The starting design was a 115-residue nanobody docked against a hemerythrin-like domain-containing protein from Rhodospirillales, with all three CDRs on a largely helical surface.

Target sequence: MTHLSRHSYSSSYSSAGRRVADWSPSEHSVGLDPLDHDHNLIFIALGTLENELKFLRRGPTLHKTVKFLSHLTERHFAREEHLMERLSYPKAREHREQHGLLTAWMEAVLPSLGEMRRPSYDDAVVAYLADWWSLHNERHDKHYGQFALERPHETGNILKLMEYSSAA

Starting nanobody: QVQLVESGGALVQPGGSLRLSCAASGFTSPIHYVRWYRQAPGKEREWVAGMIVREGYTSYEDSVKGRFTISRDDARNTVYLQMNSLKPEDTAVYYCNVLSPGEYWGQGTQVTVSS

The two are predicted to dock like this:
């Protein structure tokens, strides 16, 4: 176990095996600018976390990145759930359940990230988050995006409120 | 007490197929993420495939994509790695890894691809 943990730390972050993609409009857009912005920030925070673990940056810097990612995620989930509720999106409840599961997992896992000198664990956490966001974006967020775009007047009003709230 | 037991490793010829199993028991928290790793003699361990358990979402390292398939049997609480079109460079000890807030490893199973 210990032997394997040490090796996975280096291999998981090789430049050829980078896990976290850059956000791009062609691959990741859900068609709704405020939510696309949220997703972009989350991908940036994940990439930052990946790099910090790769360069063995621990303590205050890593902690700040973890808190920032958690904050971005919570805020983003609240904004998505508000949109879905306001539009009466048919799968809103299922979507909220997925958000709750990730939030609970993050609360259990992220506080100890980097503290135990377990590079295999750190790699597992980053890999899970990268896969989770890719799955969630592709199979779920794009679906509510399409639903919202079929209702442009209602959606426009909701997005205006999101922009106003973000300015606060 | 958490246990992960891999099985199914064997000697096979190039082009052959093999199915590895990872049987999980004793978990009191939800299993979120399962991964397969492999380590060839004299090399660093490398990631092979991953699965988000609840959603069945799978991802693969480029060199195995299209040849390997990770899957799950809920009734048996077992995760599989189906390996097709095996090549000599797939020779390694294969390890199952589970993330459920904690991280757990199996003991490994040897796969050898040789004529």
């Amino acid at each position: 176990m210990t032997h394997l943990s040490r090796h996975s730390y280096s291999s998981s972050y090789s430049s050829a095996g980078r896990r976290v993609a850059d956000w791009s409009p062609s691959e990741h857009s859900v068609g709704l600018d405020p939510l696309d912005h949220d997703h972009n920030l989350i991908f940036i925070a994940l990439g930052t976390l990946e790099n910090e673990l790769k360069f063995l940056r621990r303590g205050p810097t890593l902690h700040k990145t973890v808190k920032f990612l958690s904050h971005l995620t919570e805020r983003h989930f609240a904004r998505e759930e508000h949109l879905m509720e306001r539009l009466s999106y048919p799968k809103a409840r299922e979507h909220r359940e997925q958000h709750g599961l990730l939030t609970a997992w993050m609360e259990a896992v992220l506080p100890s990230l980097g503290e135990m000198r377990r590079p295999s664990y750190d790699d597992a956490v980053v890999a899970y988050l990268a896969d989770w966001w890719s799955l969630h974006n592709e199979r779920h967020d794009k679906h509510y995006g399409q639903f919202a775009l079929e209702r442009p007047h209602e959606t426009g009003n909701i997005l205006k409120l999101m922009e106003y709230s973000s300015a606060a | 007490q958490v246990q992960l037991v891999e099985s199914g490793g064997a000697l096979v010829q190039p082009g052959g197929s093999l199915r590895l199993s990872c049987a999980a028991s004793g978990f009191t928290s939800p299993i979120h993420y399962v991964r397969w790793y492999r380590q060839a003699p004299g090399k660093e361990r490398e990631w092979v495939a991953g699965m988000i358990v609840r959603e069945g979402y799978t991802s693969y390292e480029d060199s195995v994509k299209g040849r390997f398939t990770i899957s799950r049997d809920d009734a048996r609480n077992t995760v599989y790695l189906q390996m097709n079109s095996l090549k000599p460079e797939d020779t390694a000890v294969y390890y199952c890894n589970v993330l459920s807030p904690g991280e757990y490893w199996g003991q490994g199973t040897q796969v050898t691809v040789s004529s």

Residues are numbered sequentially along each chain, with no antibody scheme. Every structure and binding verdict here came from computation, not experiment.

In CDR1, His32 lay against the target's Trp105 and Tyr128, Tyr33 covered Ala127, Tyr128 and Asp131, and Arg35 formed a salt bridge to Asp123. CDR2 placed Ile52 on target Tyr128, Asp131 and Trp132, with Tyr57 reaching Leu135. In CDR3, Leu99 occupied a hydrophobic patch, and Glu103 hydrogen-bonded to target Ser120 and the backbone of Tyr121. This design was the first baseline, and each round was compared with the best design up to that point.

## Round 1: Y33H

Y33H ranked far worse, with no reliable pose. The binder's Tyr33 had both packed against the target and hydrogen-bonded to its Asp131. Histidine is shorter and more polar, and probably could not do both jobs.

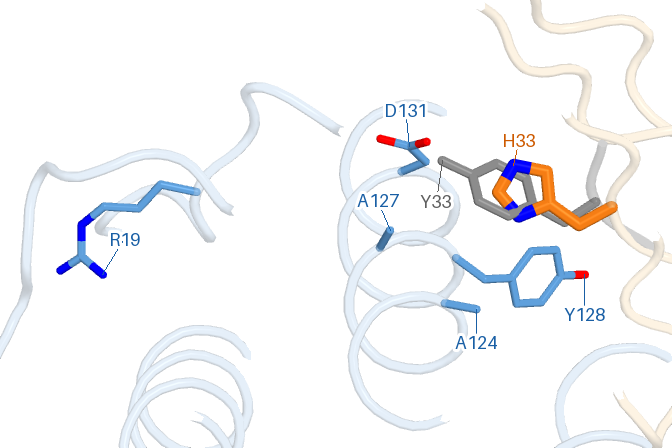
Y33H near target Ala127, Tyr128 and Asp131, with the old side chain gray, the new one orange and target residues blue. Throughout, dashed lines are the polar contacts of just the one model drawn; some don't hold up in repeat predictions, and the text doesn't count them.

## Round 2: L99P

L99P was strongly disfavored by the calculation, which found no convincing placement. Leu99 had nestled among target Trp105, Tyr121, Ala124 and Val125. Proline has less reach and restricts the backbone, either of which could have spoiled the fit.

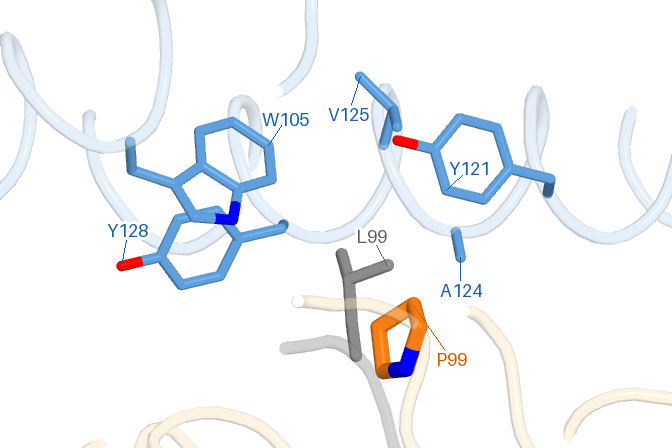
L99P overlaid on the earlier pose, near target Trp105, Tyr121, Ala124 and Val125.

## Round 3: Y57I/L99F/G102Q

Y57I/L99F/G102Q was a much poorer predicted binder, and its pose was uncertain. It removed the ring resting on target Asp131 and Leu135, enlarged the residue in the hydrophobic patch, and added a side chain where Gly102 had grazed target Tyr121. No single mutation could be blamed.

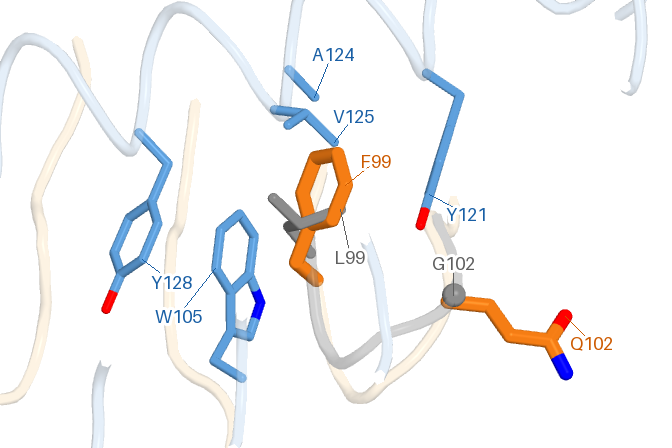
L99F and G102Q on the earlier pose, near target Trp105, Tyr121 and Tyr128.

## Round 4: L99Y

On its own, L99Y ranked far lower and gave no dependable complex. Aromatic neighbors such as target Trp105 and Tyr121 can welcome another ring, but this patch apparently suited leucine's compact, nonpolar shape better than a long, rigid phenol.

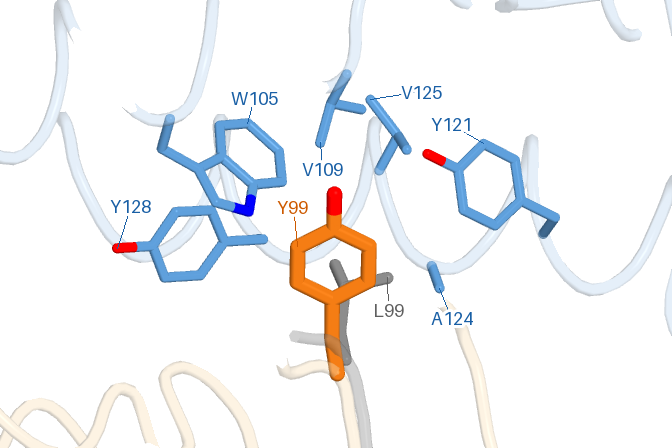
L99Y superimposed on the earlier pose, beside target Trp105, Tyr121 and Val125.

## Round 5: Y33W

Y33W underperformed badly in silico, leaving the pose unresolved. Tryptophan offered more surface for target Ala127 and Tyr128, but lacked tyrosine's hydroxyl, the likely donor to Asp131. With histidine also disfavored, aromaticity alone seemed insufficient.

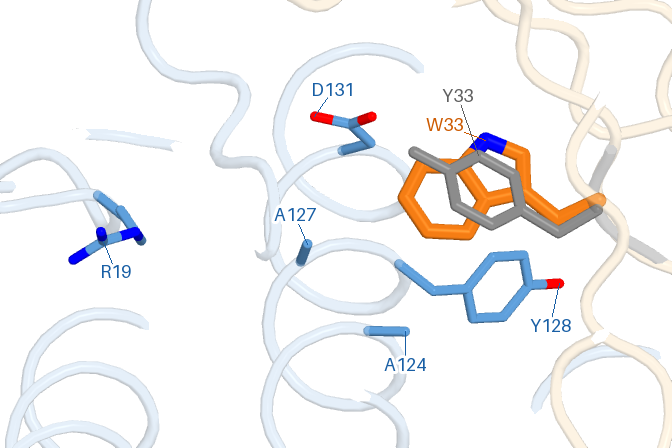
Y33W beside target Ala127, Tyr128 and Asp131.

## Round 6: R35F

With R35F, the design ranked far worse and had no trustworthy pose. Arg35 had paired with target Asp123 and leaned on Ala124. A nonpolar ring cannot form that salt bridge and may have fitted this polar spot poorly.

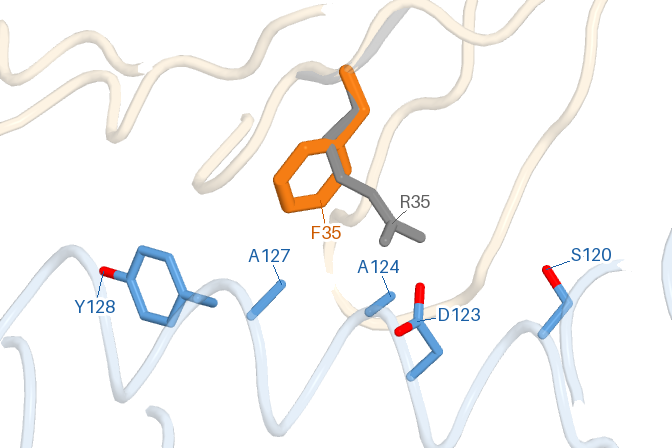
R35F placed on the earlier pose, near target Ser120, Asp123 and Ala124.

## Round 7: R35K

R35K also ranked much lower. Lysine kept the salt bridge to target Asp123 and the contact with Ala124. Elsewhere, the binder's Glu44 gained a hydrogen bond to the target's Ser14 backbone, while His32 lost its packing on Tyr128 and Pro101 left Ala108. These modest changes did not explain so large a drop, but keeping the charge was evidently not enough.

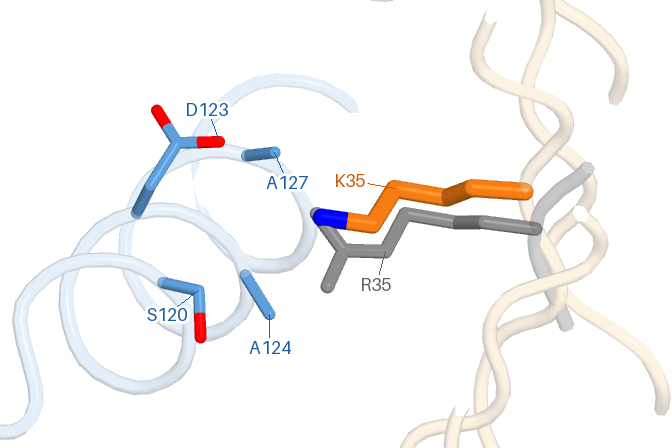
R35K next to target Asp123 and Ala124.

## Round 8: E55Y/Y57N/P101L

The calculation heavily disfavored E55Y/Y57N/P101L and could not place it reliably. Glu55 had hydrogen-bonded to target Gln98 and, like Tyr57, packed on Leu135. Pro101 had touched target Ala108 and bonded through its backbone to Tyr121. With both loops altered, the cause remained open.

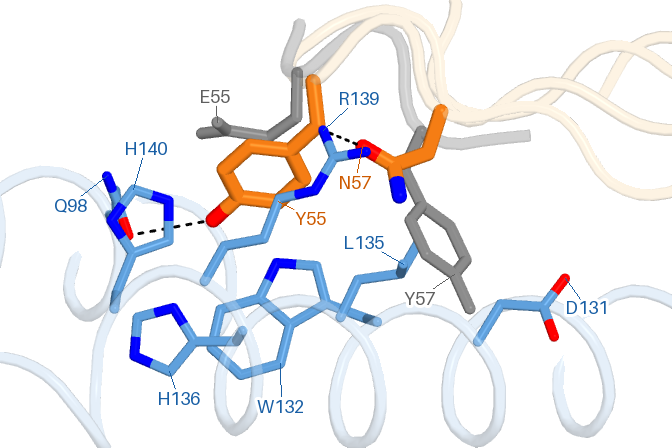
E55Y and Y57N near target Gln98, Asp131 and Leu135.

## Round 9: Y33F/I52V/L99W

Y33F/I52V/L99W ranked far below the baseline, without a credible pose. It removed the hydroxyl near target Asp131, trimmed the side chain against Tyr128 and Trp132, and put a bulky indole in leucine's place. Each was a plausible liability, but they were not separated.

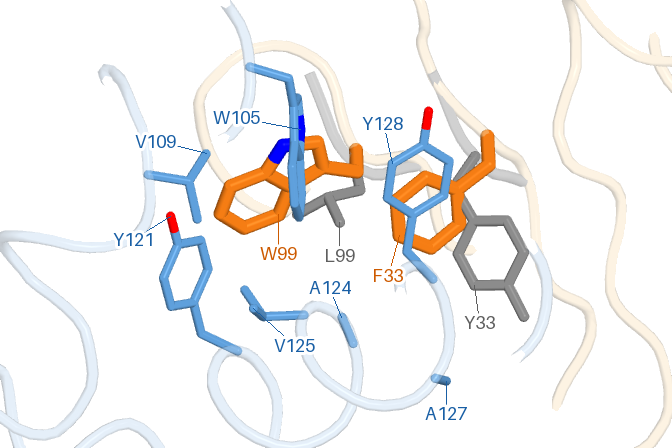
L99W and Y33F on the earlier pose, near target Trp105, Tyr121 and Tyr128.

## Round 10: N97D

N97D ranked better and became the baseline. Asn97 in CDR3 had only brushed target Ser120 and Ala124, and Asp97 made no persistent contact. The pose shifted, however: the binder's Arg35 gained a hydrogen bond to the target's Ser120 backbone and Ser59 gained one to Arg19, while Pro101 left Ala108. The benefit was therefore probably indirect.

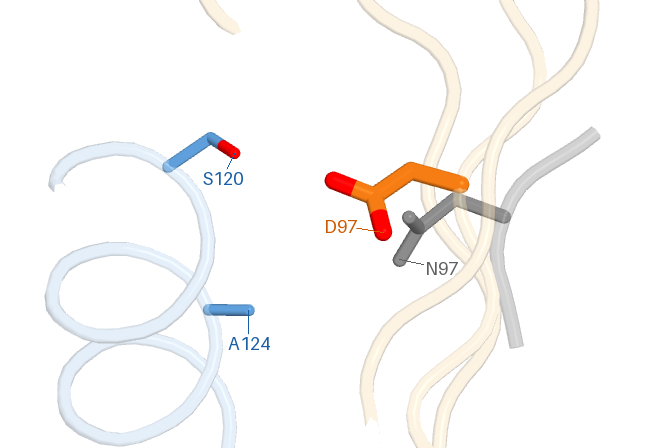
N97D near target Ser120 and Ala124.

## Round 11: R35Q

Added to the Asp97 baseline, R35Q was a far poorer predicted binder. Arginine had engaged target Asp123, Ala124 and the Ser120 backbone. The shorter, neutral glutamine held no lasting contact, and the nanobody adopted a different pose. In this background, nothing seemed to replace arginine's anchoring.

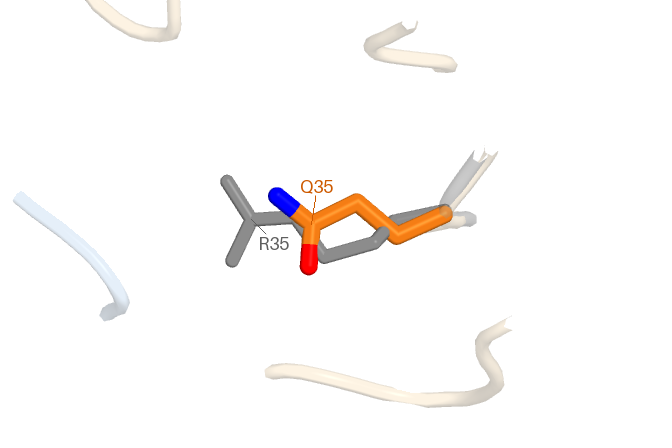
R35Q with the old binder laid onto the new pose, and no target residue near enough to draw.

## Round 12: L99M/P101S/E103T

L99M/P101S/E103T ranked much worse. In a shifted pose, Met99 lay on target Asp123, Ala124 and Ala127, away from leucine's aromatic partners. Ser101 contributed little, as had the proline, and Thr103 lost glutamate's hydrogen bonds to target Ser120 and Tyr121. CDR3 appeared to have lost its footing, though the individual effects were unknown.

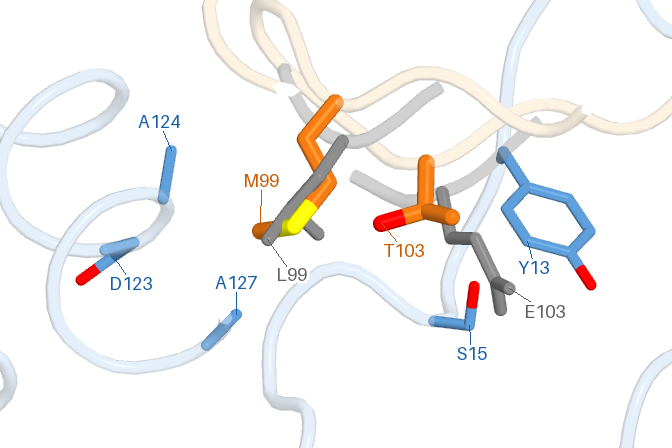
L99M and E103T near target Asp123, Ala124 and Ala127, with the old binder laid onto the new pose.

## Round 13: G50S

G50S outperformed the baseline in silico and was carried forward with N97D. Gly50 in CDR2 had scarcely reached target Asp131, whereas serine hydrogen-bonded to Arg18. The binder's Tyr37 and Trp47 picked up target Ala16, and Trp47 moved from Arg19 to Arg18, while the Arg35 bond to Ser120 and the Ser59 bond to Arg19 disappeared. A small hydroxyl apparently gave this arginine-bearing stretch a partner without crowding it.

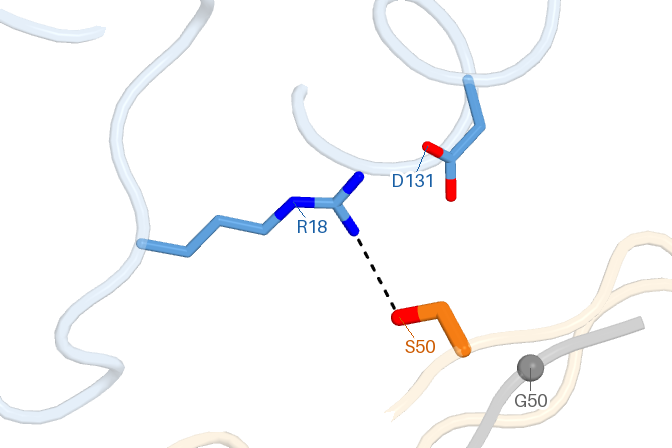
G50S with target Arg18 and Asp131.

## Round 14: H32F/D97N/G102N

H32F/D97N/G102N ranked lower. Phe32 packed on target Trp105 and Tyr128 but gave up histidine's hydrogen bond to Tyr128. Asn97 had no stable contact, and Asn102 only skimmed target Tyr121. The binder also lost its Tyr37 and Trp47 contacts with target Ala16 and the Ser50 bond to Arg18, which may have outweighed the added packing.

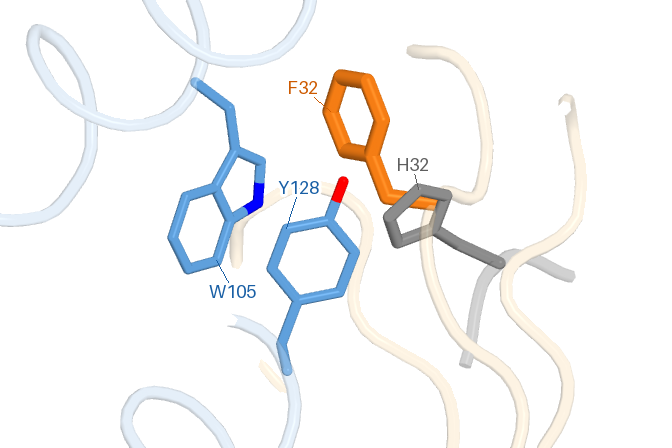
H32F against target Trp105 and Tyr128.

## Round 15: H32L/Y33L/L99F

The calculation ranked H32L/Y33L/L99F far lower and settled on no clear pose. Leucines could not reproduce the hydrogen bonds from His32 to target Tyr128 or from Tyr33 to Arg18, Asp131 and the Ala127 backbone. Phe99 also changed the shape presented to the hydrophobic patch, so several causes were possible.

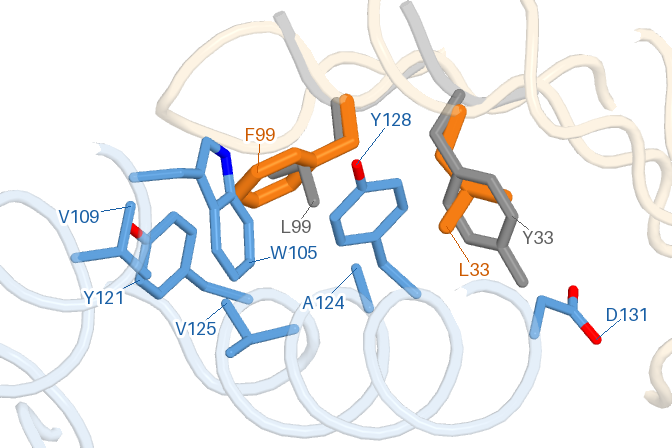
L99F and Y33L on the earlier pose, near target Trp105, Tyr128 and Asp131.

## Round 16: Y57H

Y57H underperformed in silico. Histidine kept tyrosine's contact with target Leu135 but no longer packed on Asp131. The binder's Glu55 gained a salt bridge to target Arg139 and Leu99 reached Tyr128, yet His32 and Ser59 lost hydrogen bonds to Tyr128 and Arg18, respectively. The larger ring probably covered this helix better.

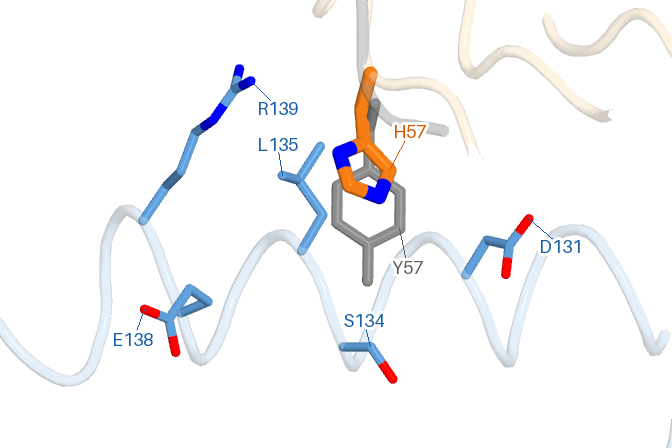
Y57H near target Asp131, Ser134 and Leu135.

## Round 17: Y33L

Y33L alone was strongly disfavored, and no reliable pose emerged. Leucine had neither the flat ring nor the hydroxyl that tyrosine had offered to target Arg18, Ala127, Tyr128 and Asp131. This mutation could by itself have accounted for the result in round 15.

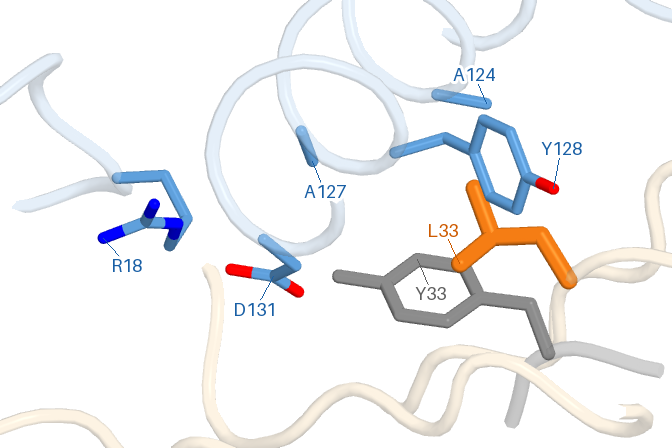
Y33L near target Arg18, Tyr128 and Asp131.

## Round 18: H32F/R35Q/D97N

H32F/R35Q/D97N was a better predicted binder and became the baseline. Phe32 packed on target Tyr128 without a hydrogen bond, and Asn97 lightly touched Ser120 and Ala124. Gln35 traded the Asp123 salt bridge for a hydrogen bond to target Arg19. As the pose shifted, the binder's Tyr33, Trp47 and Ser50 also gathered around Arg19, while contacts with Ala16 and the Tyr37 bond to Asp123 were lost.

A neutral amide plausibly suited the incoming target arginine better than another positive charge would have. Still, R35Q had ranked far worse in round 11, and the other two mutations had been in the disfavored round 14 variant. Their effects seemed to depend on context, so the credit belonged to the combination.

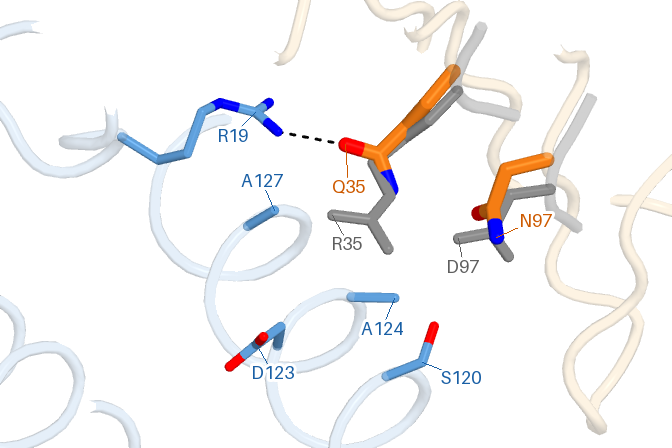
R35Q and D97N near target Arg19, Ser120 and Asp123.

## The resulting design

The best design overall carried H32F/R35Q/G50S, with position 97 back to asparagine. It ranked far better than the start and had a confidently predicted interface.

Final nanobody: QVQLVESGGALVQPGGSLRLSCAASGFTSPIFYVQWYRQAPGKEREWVASMIVREGYTSYEDSVKGRFTISRDDARNTVYLQMNSLKPEDTAVYYCNVLSPGEYWGQGTQVTVSS

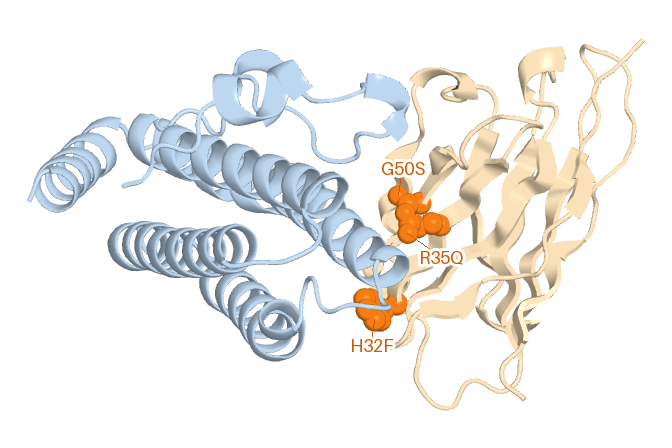
The final complex, with the target pale blue, the binder pale orange and side chains that differ from the start as orange spheres.

The predictions favored tyrosine at binder position 33, packing on target Ala127 and Tyr128 while hydrogen-bonding to Asp131 and Arg19. They favored leucine at 99 against target Tyr121 and Ala124, and tyrosine over histidine at 57 along Asp131, Ser134 and Leu135. The final model also relied on hydrophobic Phe32 and Ile52 around target Tyr128, and on Glu103 bonding to Ser120 and Tyr121, though these were never mutated singly.

Around target Arg19 and Asp131, the calculation favored neutral hydrogen-bonding partners: serine at binder position 50 and, in the final combination, glutamine at 35, with Trp47 packing alongside. It disfavored every tested replacement of Tyr33, every variant that changed Leu99, and every lone substitution of Arg35, which was dispensable only in a design where target Arg19 supplied a new anchor.